# Fitting an antibody to Evasin P1183

This site on Evasin P1183, a tick protein, posed a mixed chemical problem. An acidic, glycine-containing loop with scattered aromatic rings lay beside strands that offered both backbone hydrogen bonds and nonpolar side chains. A binder to such a surface has to cover the greasy parts without stranding charged groups away from water.

Target sequence: EAPKDDFEYDGGCPFVVLDNGTHVKPAGCSHLCNGAPETLDNIECYNVTEEVAKRMTPGIPYACWLGWCSKGECKRDNRTEVCYRGSEEE

Starting antibody Fv, with its heavy and light variable domains: VH: QVQLVQSGAEVKKPGASVKVSCKASGYTFTDYAMHWVRQAPGQGLEWMGYISANSGNTKYAQNFQDRVTMTRDTSISTAYMELSRLRSDDTAVYYCARPPGTSRLSFFLYWGQGTTVTVSS VL: DIVMSQSPSSLSASVGDRVTITCKSSQSLYHKRYGYDLLAWYQQKPGKSPKLLIYWASNRQSGVPDRFSGSGSGTDFTLTISSLQPEDFATYYCQQNYSPPTFGQGTKLEIK

Predicted complex (target, then binder):
């Protein structure tokens, strides 16, 4: 499960990310990792829940609301861009 | 607004210890680790270790393992770094720094203003 | 430990110039489970603490002008400043967080 070469103190789980063709950004700003909350702050994000992001079809363009993480919430700032769920093989 | 405010400059003799404080505000102190990074005059940045504000668990860089102690007082949202058996090459600016998240994001968005420690022989 | 090597150690440039700073790691910083490279760039001016510019190799932090861009993957990374401004003369550091953090030795950018 946890790779041997992980930085031990983090022990964390990767955030689901979405891709705009040049950058990846997290879907939301909080999730549970092994029952413990992990959050992001002041990181650019997509205003979509991790649950919704997991249901997106790989390779399909979506209109994605942008924002910035604040105390575990992705605060939308009225920007949008096209983003993709990580393609199945790409 | 997240703020990290460090204690003032210190002048020490070789063999002494120094304890630098870093008071946090603008966020829930126990949600994040606090890291310490130092910079000798005219030199680059060197990571020293971190402390989990919640648990008090620490991890130290190998070079500092036997001389550094990191602690915190959650009641006043303050982290401390103590370096013992000082030598002249410990002269540096010492920074506290916090990552943007509680996960494996060990890059540092918020930094204290730095504390100059001078060790004169 | 992962060794981070920056090039050049210093350079002189004029306002308006395009500048490229490189950073090379002793092993890949791309983490398959996370899907991104664990590499950050900082700017530091004399007497000031470092300022985060770029995270995950290419993502620009809030408030950082779009003339700053990061690129690269794996072991080779580049910070580019597309049109230097007077406030950009500083020292720049790369930093990996694939393992316990280590920093490049820095690149000092001076006015010509």
């Amino acid at each position: 499960e946890a790779p041997k070469d992980d930085f031990e103190y983090d022990g964390g789980c990767p955030f689901v990310v979405l891709d705009n063709g040049t950058h990846v950004k997290p879907a939301g700003c909080s999730h549970l990792c092994n029952g413990a909350p992990e959050t992001l702050d002041n990181i650019e994000c997509y205003n979509v829940t991790e649950e919704v992001a997991k249901r997106m079809t790989p390779g399909i363009p979506y209109a994605c609301w942008l924002g910035w993480c604040s105390k575990g919430e992705c605060k939308r700032d009225n920007r949008t861009e096209v983003c993709y769920r990580g393609s199945e093989e790409e | 607004q997240v703020q990290l405010v460090q204690s003032g400059a210190e002048v020490k003799k070789p063999g002494a210890s120094v304890k630098v404080s870093c008071k946090a505000s603008g966020y829930t102190f126990t949600d994040y680790a606090m890291h310490w990074v130092r910079q000798a005059p005219g030199q680059g940045l060197e990571w020293m270790g971190y402390i989990s504000a919640n648990s008090g668990n620490t991890k130290y860089a190998q070079n500092f393992q036997d001389r550094v102690t990191m602690t915190r007082d959650t009641s006043i949202s303050t982290a401390y770094m103590e370096l013992s058996r000082l030598r002249s090459d410990d002269t540096a600016v010492y920074y506290c720094a916090r990552p943007p998240g509680t996960s494996r994001l060990s890059f540092f968005l918020y930094w204290g203003q730095g504390t100059t420690v001078t060790v004169s022989s | 430990d992962i060794v981070m090597s920056q090039s050049p150690s210093s350079l002189s440039a004029s306002v308006g110039d395009r500048v490229t700073i490189t950073c090379k790691s002793s092993q890949s910083l791309y983490h398959k489970r996370y899907g991104y490279d664990l590499l950050a760039w900082y700017q530091q001016k004399p007497g000031k603490s470092p300022k985060l510019l770029i995270y995950w190799a290419s993502n620009r932090q809030s408030g950082v002008p779009d003339r700053f861009s990061g690129s690269g993957s794996g072991t080779d990374f580049t910070l580019t400043i597309s049109s230097l401004q007077p406030e950009d003369f500083a020292t720049y550091y790369c930093q990996q967080n694939y393992s316990p953090p280590t920093f490049g030795q820095g690149t000092k950018l001076e006015i010509k």

All structures and outcomes here came from computational prediction, and none was confirmed by experiment. Residues are numbered sequentially along each chain, not by an antibody scheme. In each round, a script made a swap in the current lead, meaning the best design up to that point.

## Heavy CDR3, between the target's loop and strands

Round 1 made the swap heavy L105F in the third heavy-chain binding loop (CDR3), where the leucine had rested against target L40. The change was predicted to be neutral, and the starting design remained the current lead. The phenylalanine lay against target C13, P14 and F15 instead, while the binder shifted and heavy T102 lost its backbone hydrogen bond with target T39. The new packing may simply have offset what was given up.

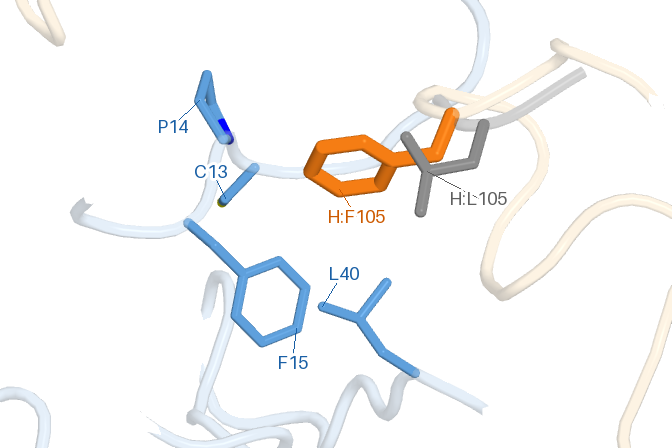
Heavy L105F is shown with the old side chain in gray, the new one in orange, and target C13, P14, F15 and L40 in blue. Each close-up shows one of several predicted models, with close polar atoms joined by dashes; a bond that most other predictions lack is treated as absent in the text.

Round 2 replaced the same leucine beside target L40 with tyrosine, heavy L105Y. It performed about as well as the current lead in silico and was not kept. The tyrosine reached target F15 while retaining L40, and hydrogen bonds around target Y9 were rearranged. In this setting, neither aromatic ring offered a net gain.

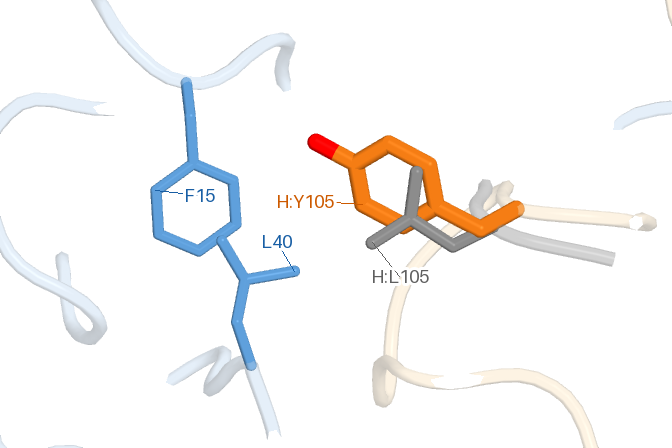
Heavy L105Y is shown with target F15 and L40.

In round 3, heavy P100A removed a proline that packed against target I43 and shared a backbone hydrogen bond with target D41. The swap was predicted to be tolerated, without benefit, so the current lead stood. Alanine kept the hydrogen bond but lost I43 as the binder moved. The main-chain link evidently did not require the proline ring.

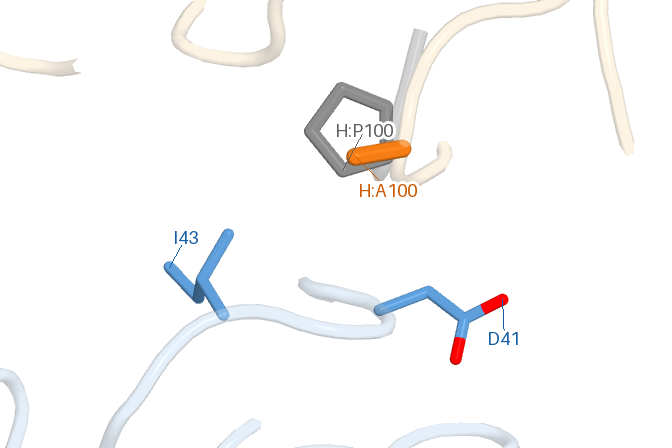
Heavy P100A appears beside target D41 and I43.

## The light chain along the target's N-terminal loop

Round 4 introduced light P100L at a CDR3 proline with no consistent target contact. The predicted effect was neutral, and the swap was set aside. Leucine reached target Y9, but the binder shifted, separating light Y36 from target V17 and breaking the backbone bond between heavy T102 and target T39. Gains and losses plausibly cancelled.

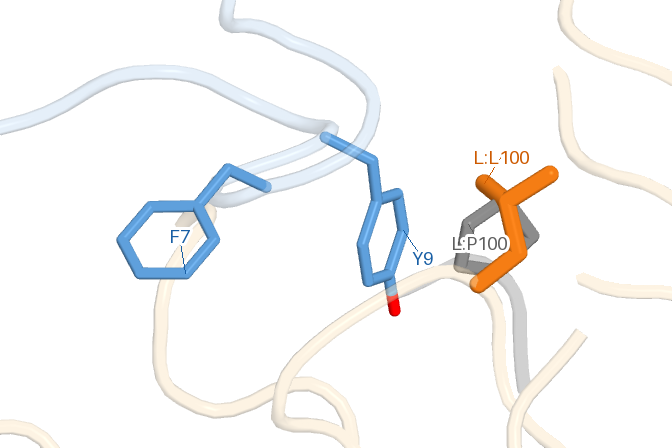
Light P100L is shown with target F7 and Y9.

Round 5 tested light R33I, at a CDR1 arginine that only grazed target P14. This design probably underperformed in silico and was dropped. Isoleucine likewise just brushed P14, while the salt bridge from heavy R98 to target D41 and the bond from heavy T102 to target T39 disappeared. Those losses could account for a decline, although the local contacts did not explain how they arose.

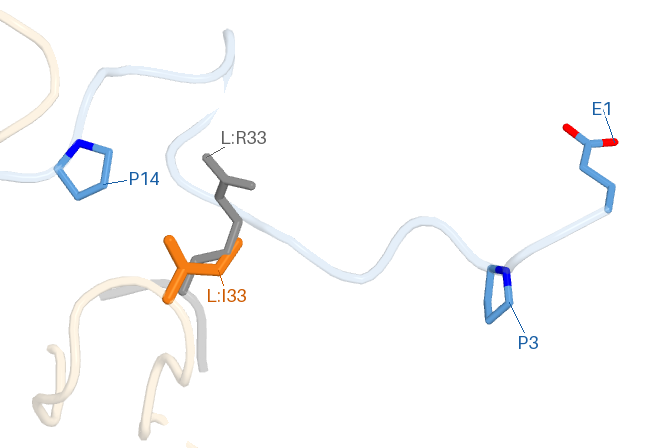
Light R33I is drawn with target E1, P3 and P14.

In round 6, light Y98F took the hydroxyl off a CDR3 tyrosine that leaned on target D5. Predicted binding was about the same, leaving the current lead in place. Phenylalanine had no lasting target contact in the shifted complex, which suggested that the D5 contact was either minor or readily compensated.

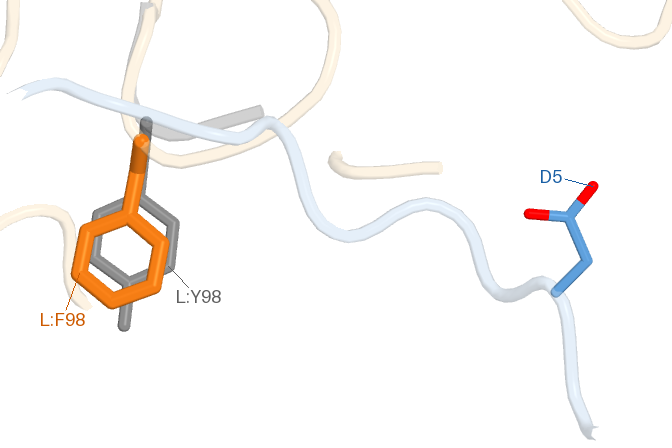
Light Y98F is shown with target D5.

## Heavy CDR3 and CDR2

Round 7 applied heavy P100Q to the proline that touched target I43 and bonded through its backbone to target D41. The variant was predicted to bind better and became the current lead. Glutamine preserved both contacts, and the binder settled into a new position, with heavy R104 against target Y9, heavy Y50 hydrogen-bonded to the backbone of target F7, and heavy Y32 bonded to D41.

Removing proline seemed insufficient as an explanation, since alanine had been neutral. Glutamine may have freed the backbone while remaining long enough to reach I43. The heavy Y32 bond was unlikely to be the sole cause, because it had also appeared in neutral rounds.

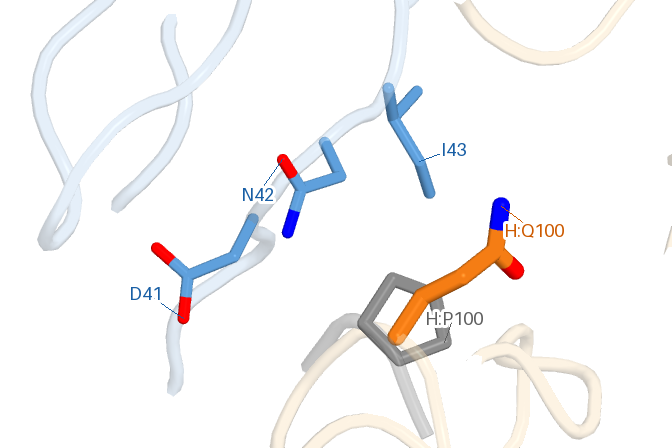
Heavy P100Q appears with target D41, N42 and I43.

Round 8 made heavy S52N, at a CDR2 serine that had no regular partner on the target. The swap was predicted to be deleterious and was discarded. Asparagine found no partner either, but the binder moved, and the bonds from heavy Y32 to target D41 and from heavy Y50 to target F7 were lost. The larger side chain may have acted indirectly, by disturbing its neighbors.

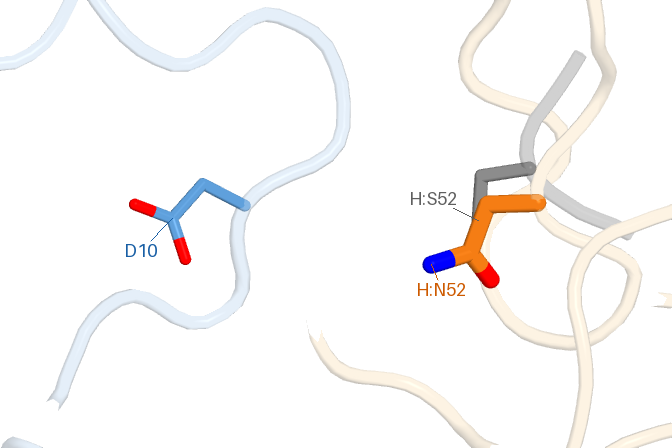
Heavy S52N is shown with target D10.

## Light CDR2 and CDR1

In round 9, light S58H replaced a CDR2 serine whose backbone hydrogen-bonded to target H23. The result outperformed the current lead in silico and took its place, carrying heavy P100Q along. Histidine packed against H23 in place of that hydrogen bond, and contacts elsewhere were unchanged. A ring offers a much broader surface than serine does, which likely suited the target's own histidine ring.

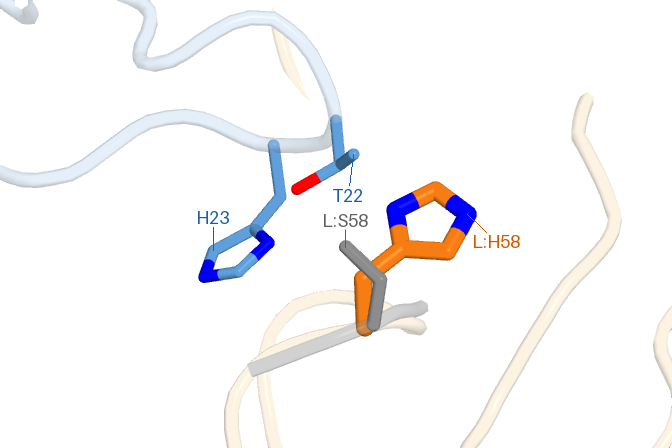
Light S58H is drawn with target T22 and H23.

Round 10 tried light H31L. This CDR1 histidine had bonded to target D6 in the starting design but had no stable contact in the current lead. The swap was predicted to be neutral and was not retained. Leucine met target F7 and P14, while the binder shifted, heavy A33 lost F7, and heavy D31 lost a salt bridge to target K4. The added nonpolar contact seemed to have been paid for on the heavy side.

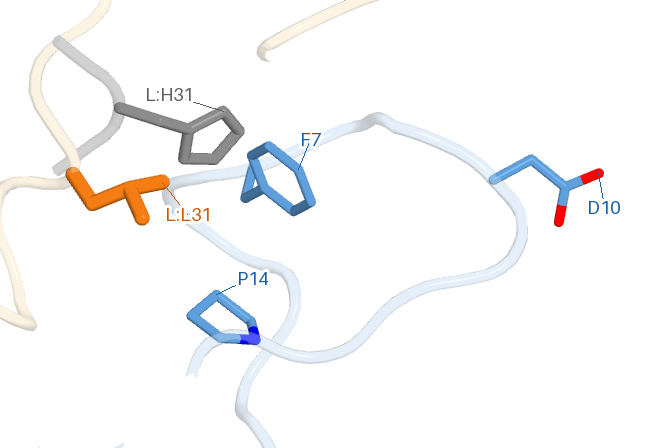
Light H31L is shown with target F7, D10 and P14.

## Around target F15 and H23

Round 11 repeated heavy L105F, now in a current lead whose leucine lay against target F15. This design was predicted to bind more tightly and became the current lead. The ring spread across target G12, C13, P14 and F15, and heavy H35 gained packing against target Y9, although contacts with target K4 and D5 were lost.

A flat ring can lie closely over glycine and proline, but similar packing had brought no benefit in round 1. The intervening swaps, heavy P100Q/light S58H, had perhaps positioned the loop to accept it: this time the binder did not shift or give up a backbone bond to target T39.

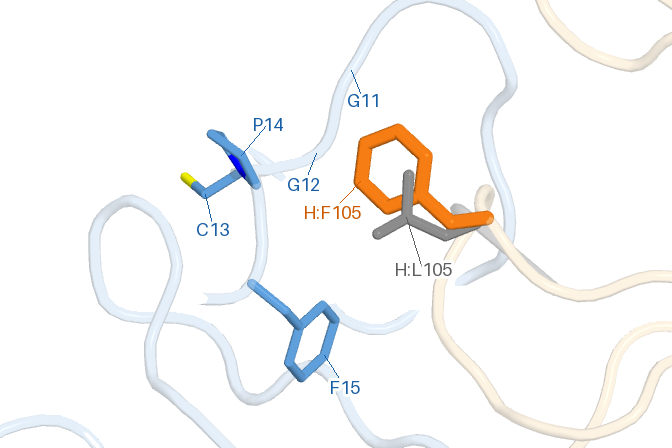
Heavy L105F appears with target G11, G12, C13, P14 and F15.

In round 12, light H58S returned the histidine resting on target H23 to serine. The reversal was predicted to bind more weakly, so histidine stayed. Serine recovered its backbone hydrogen bond to H23, but light Y36 lost target V24 and heavy A33 lost target F7, and new polar contacts near the target's N-terminus did not compensate. Together with round 9, this supported the inference that ring packing suited H23.

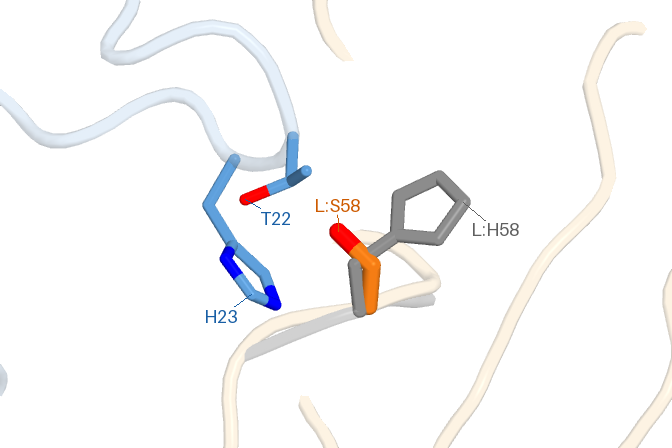
Light H58S is shown with target T22 and H23.

## Heavy CDR1 and light CDR3

Round 13 made heavy D31S, at a CDR1 aspartate in only marginal contact with target K71. The variant slightly underperformed in silico and was not adopted. Serine made no consistent contact, and elsewhere heavy Q100 lost target I43 while the hold on target F7 loosened. The aspartate's negative charge may have supplied a weak attraction to the lysine, even without a salt bridge.

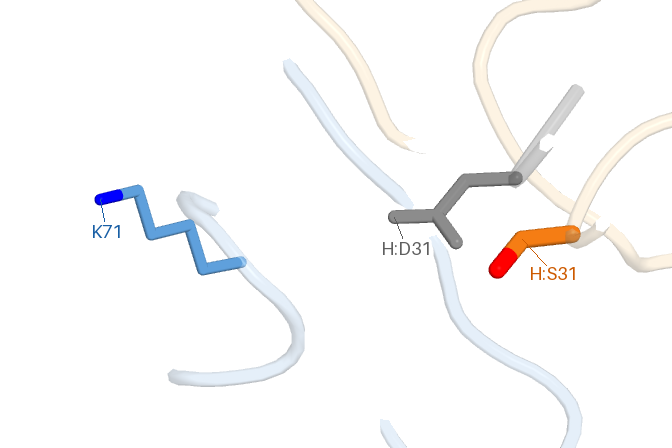
Heavy D31S is drawn with target K71.

Round 14 introduced light P101F, at a CDR3 proline that sat against target Y9. The swap was predicted to be severely damaging, and the proline was kept. Phenylalanine merely skimmed target F7, and as the binder shifted, heavy H35 lost both F7 and Y9 while heavy A33 traded F7 for Y9. The bulky ring probably did not fit where the two chains met around Y9, and the loop may also have depended on proline for its shape.

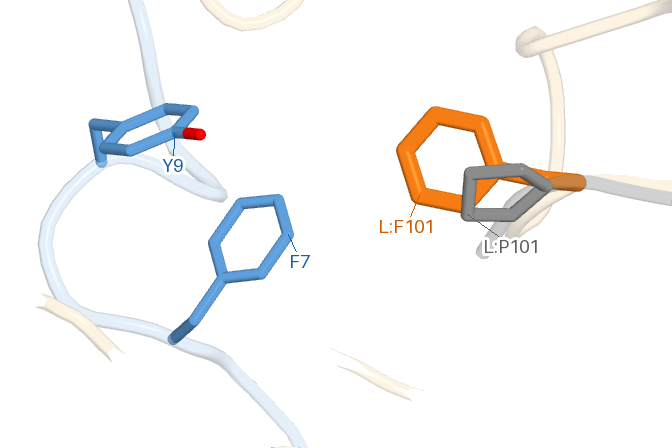
Light P101F is shown with target F7 and Y9.

## The interface as a whole

The best design was the one from round 11, carrying heavy P100Q/L105F and light S58H. It was predicted to bind far better than the starting design, and its interface was modelled with confidence.

Final sequence: VH: QVQLVQSGAEVKKPGASVKVSCKASGYTFTDYAMHWVRQAPGQGLEWMGYISANSGNTKYAQNFQDRVTMTRDTSISTAYMELSRLRSDDTAVYYCARPQGTSRFSFFLYWGQGTTVTVSS VL: DIVMSQSPSSLSASVGDRVTITCKSSQSLYHKRYGYDLLAWYQQKPGKSPKLLIYWAHNRQSGVPDRFSGSGSGTDFTLTISSLQPEDFATYYCQQNYSPPTFGQGTKLEIK

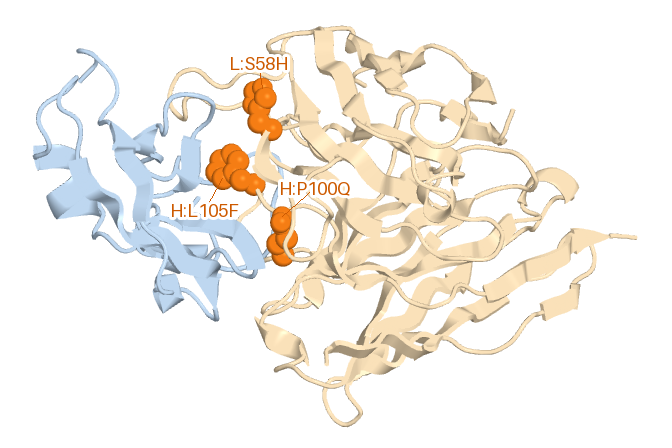
The whole final complex is shown with the target in pale blue, the binder in pale orange, and heavy P100Q/L105F and light S58H as orange spheres.

## What this target wants from a binder

Along the target's N-terminal loop, the predictions favored close packing around its rings. Target F7 and Y9 were held by heavy H35 and Y50, with heavy A33 and P99 beside F7, and heavy W47 and R104 and light N97, P100 and P101 beside Y9. The stretch from target G12 to F15 favored phenylalanine at heavy 105, though only after the other retained swaps were present.

From target T39 to E44, the favored design relied heavily on hydrogen bonds to the backbone, made by heavy Q100, T102 and S103 and light Y55 and Q61. Heavy 100 did best with glutamine, which was flexible and still reached target I43, while heavy R98 supplied a positive charge for target D41. At target H23, a histidine ring at light 58 was preferred to serine, and the aromatic light Y36 and W56 covered nearby target V17, V24 and P26.

The predictions argued most strongly against a bulky ring at light 101. They also disfavored asparagine at heavy 52, serine at heavy 31 to a slight degree, and probably isoleucine at light 33, although these positions had made little direct contact. Extra nonpolar contacts tended to bring no predicted gain when they moved the binder and displaced existing ones.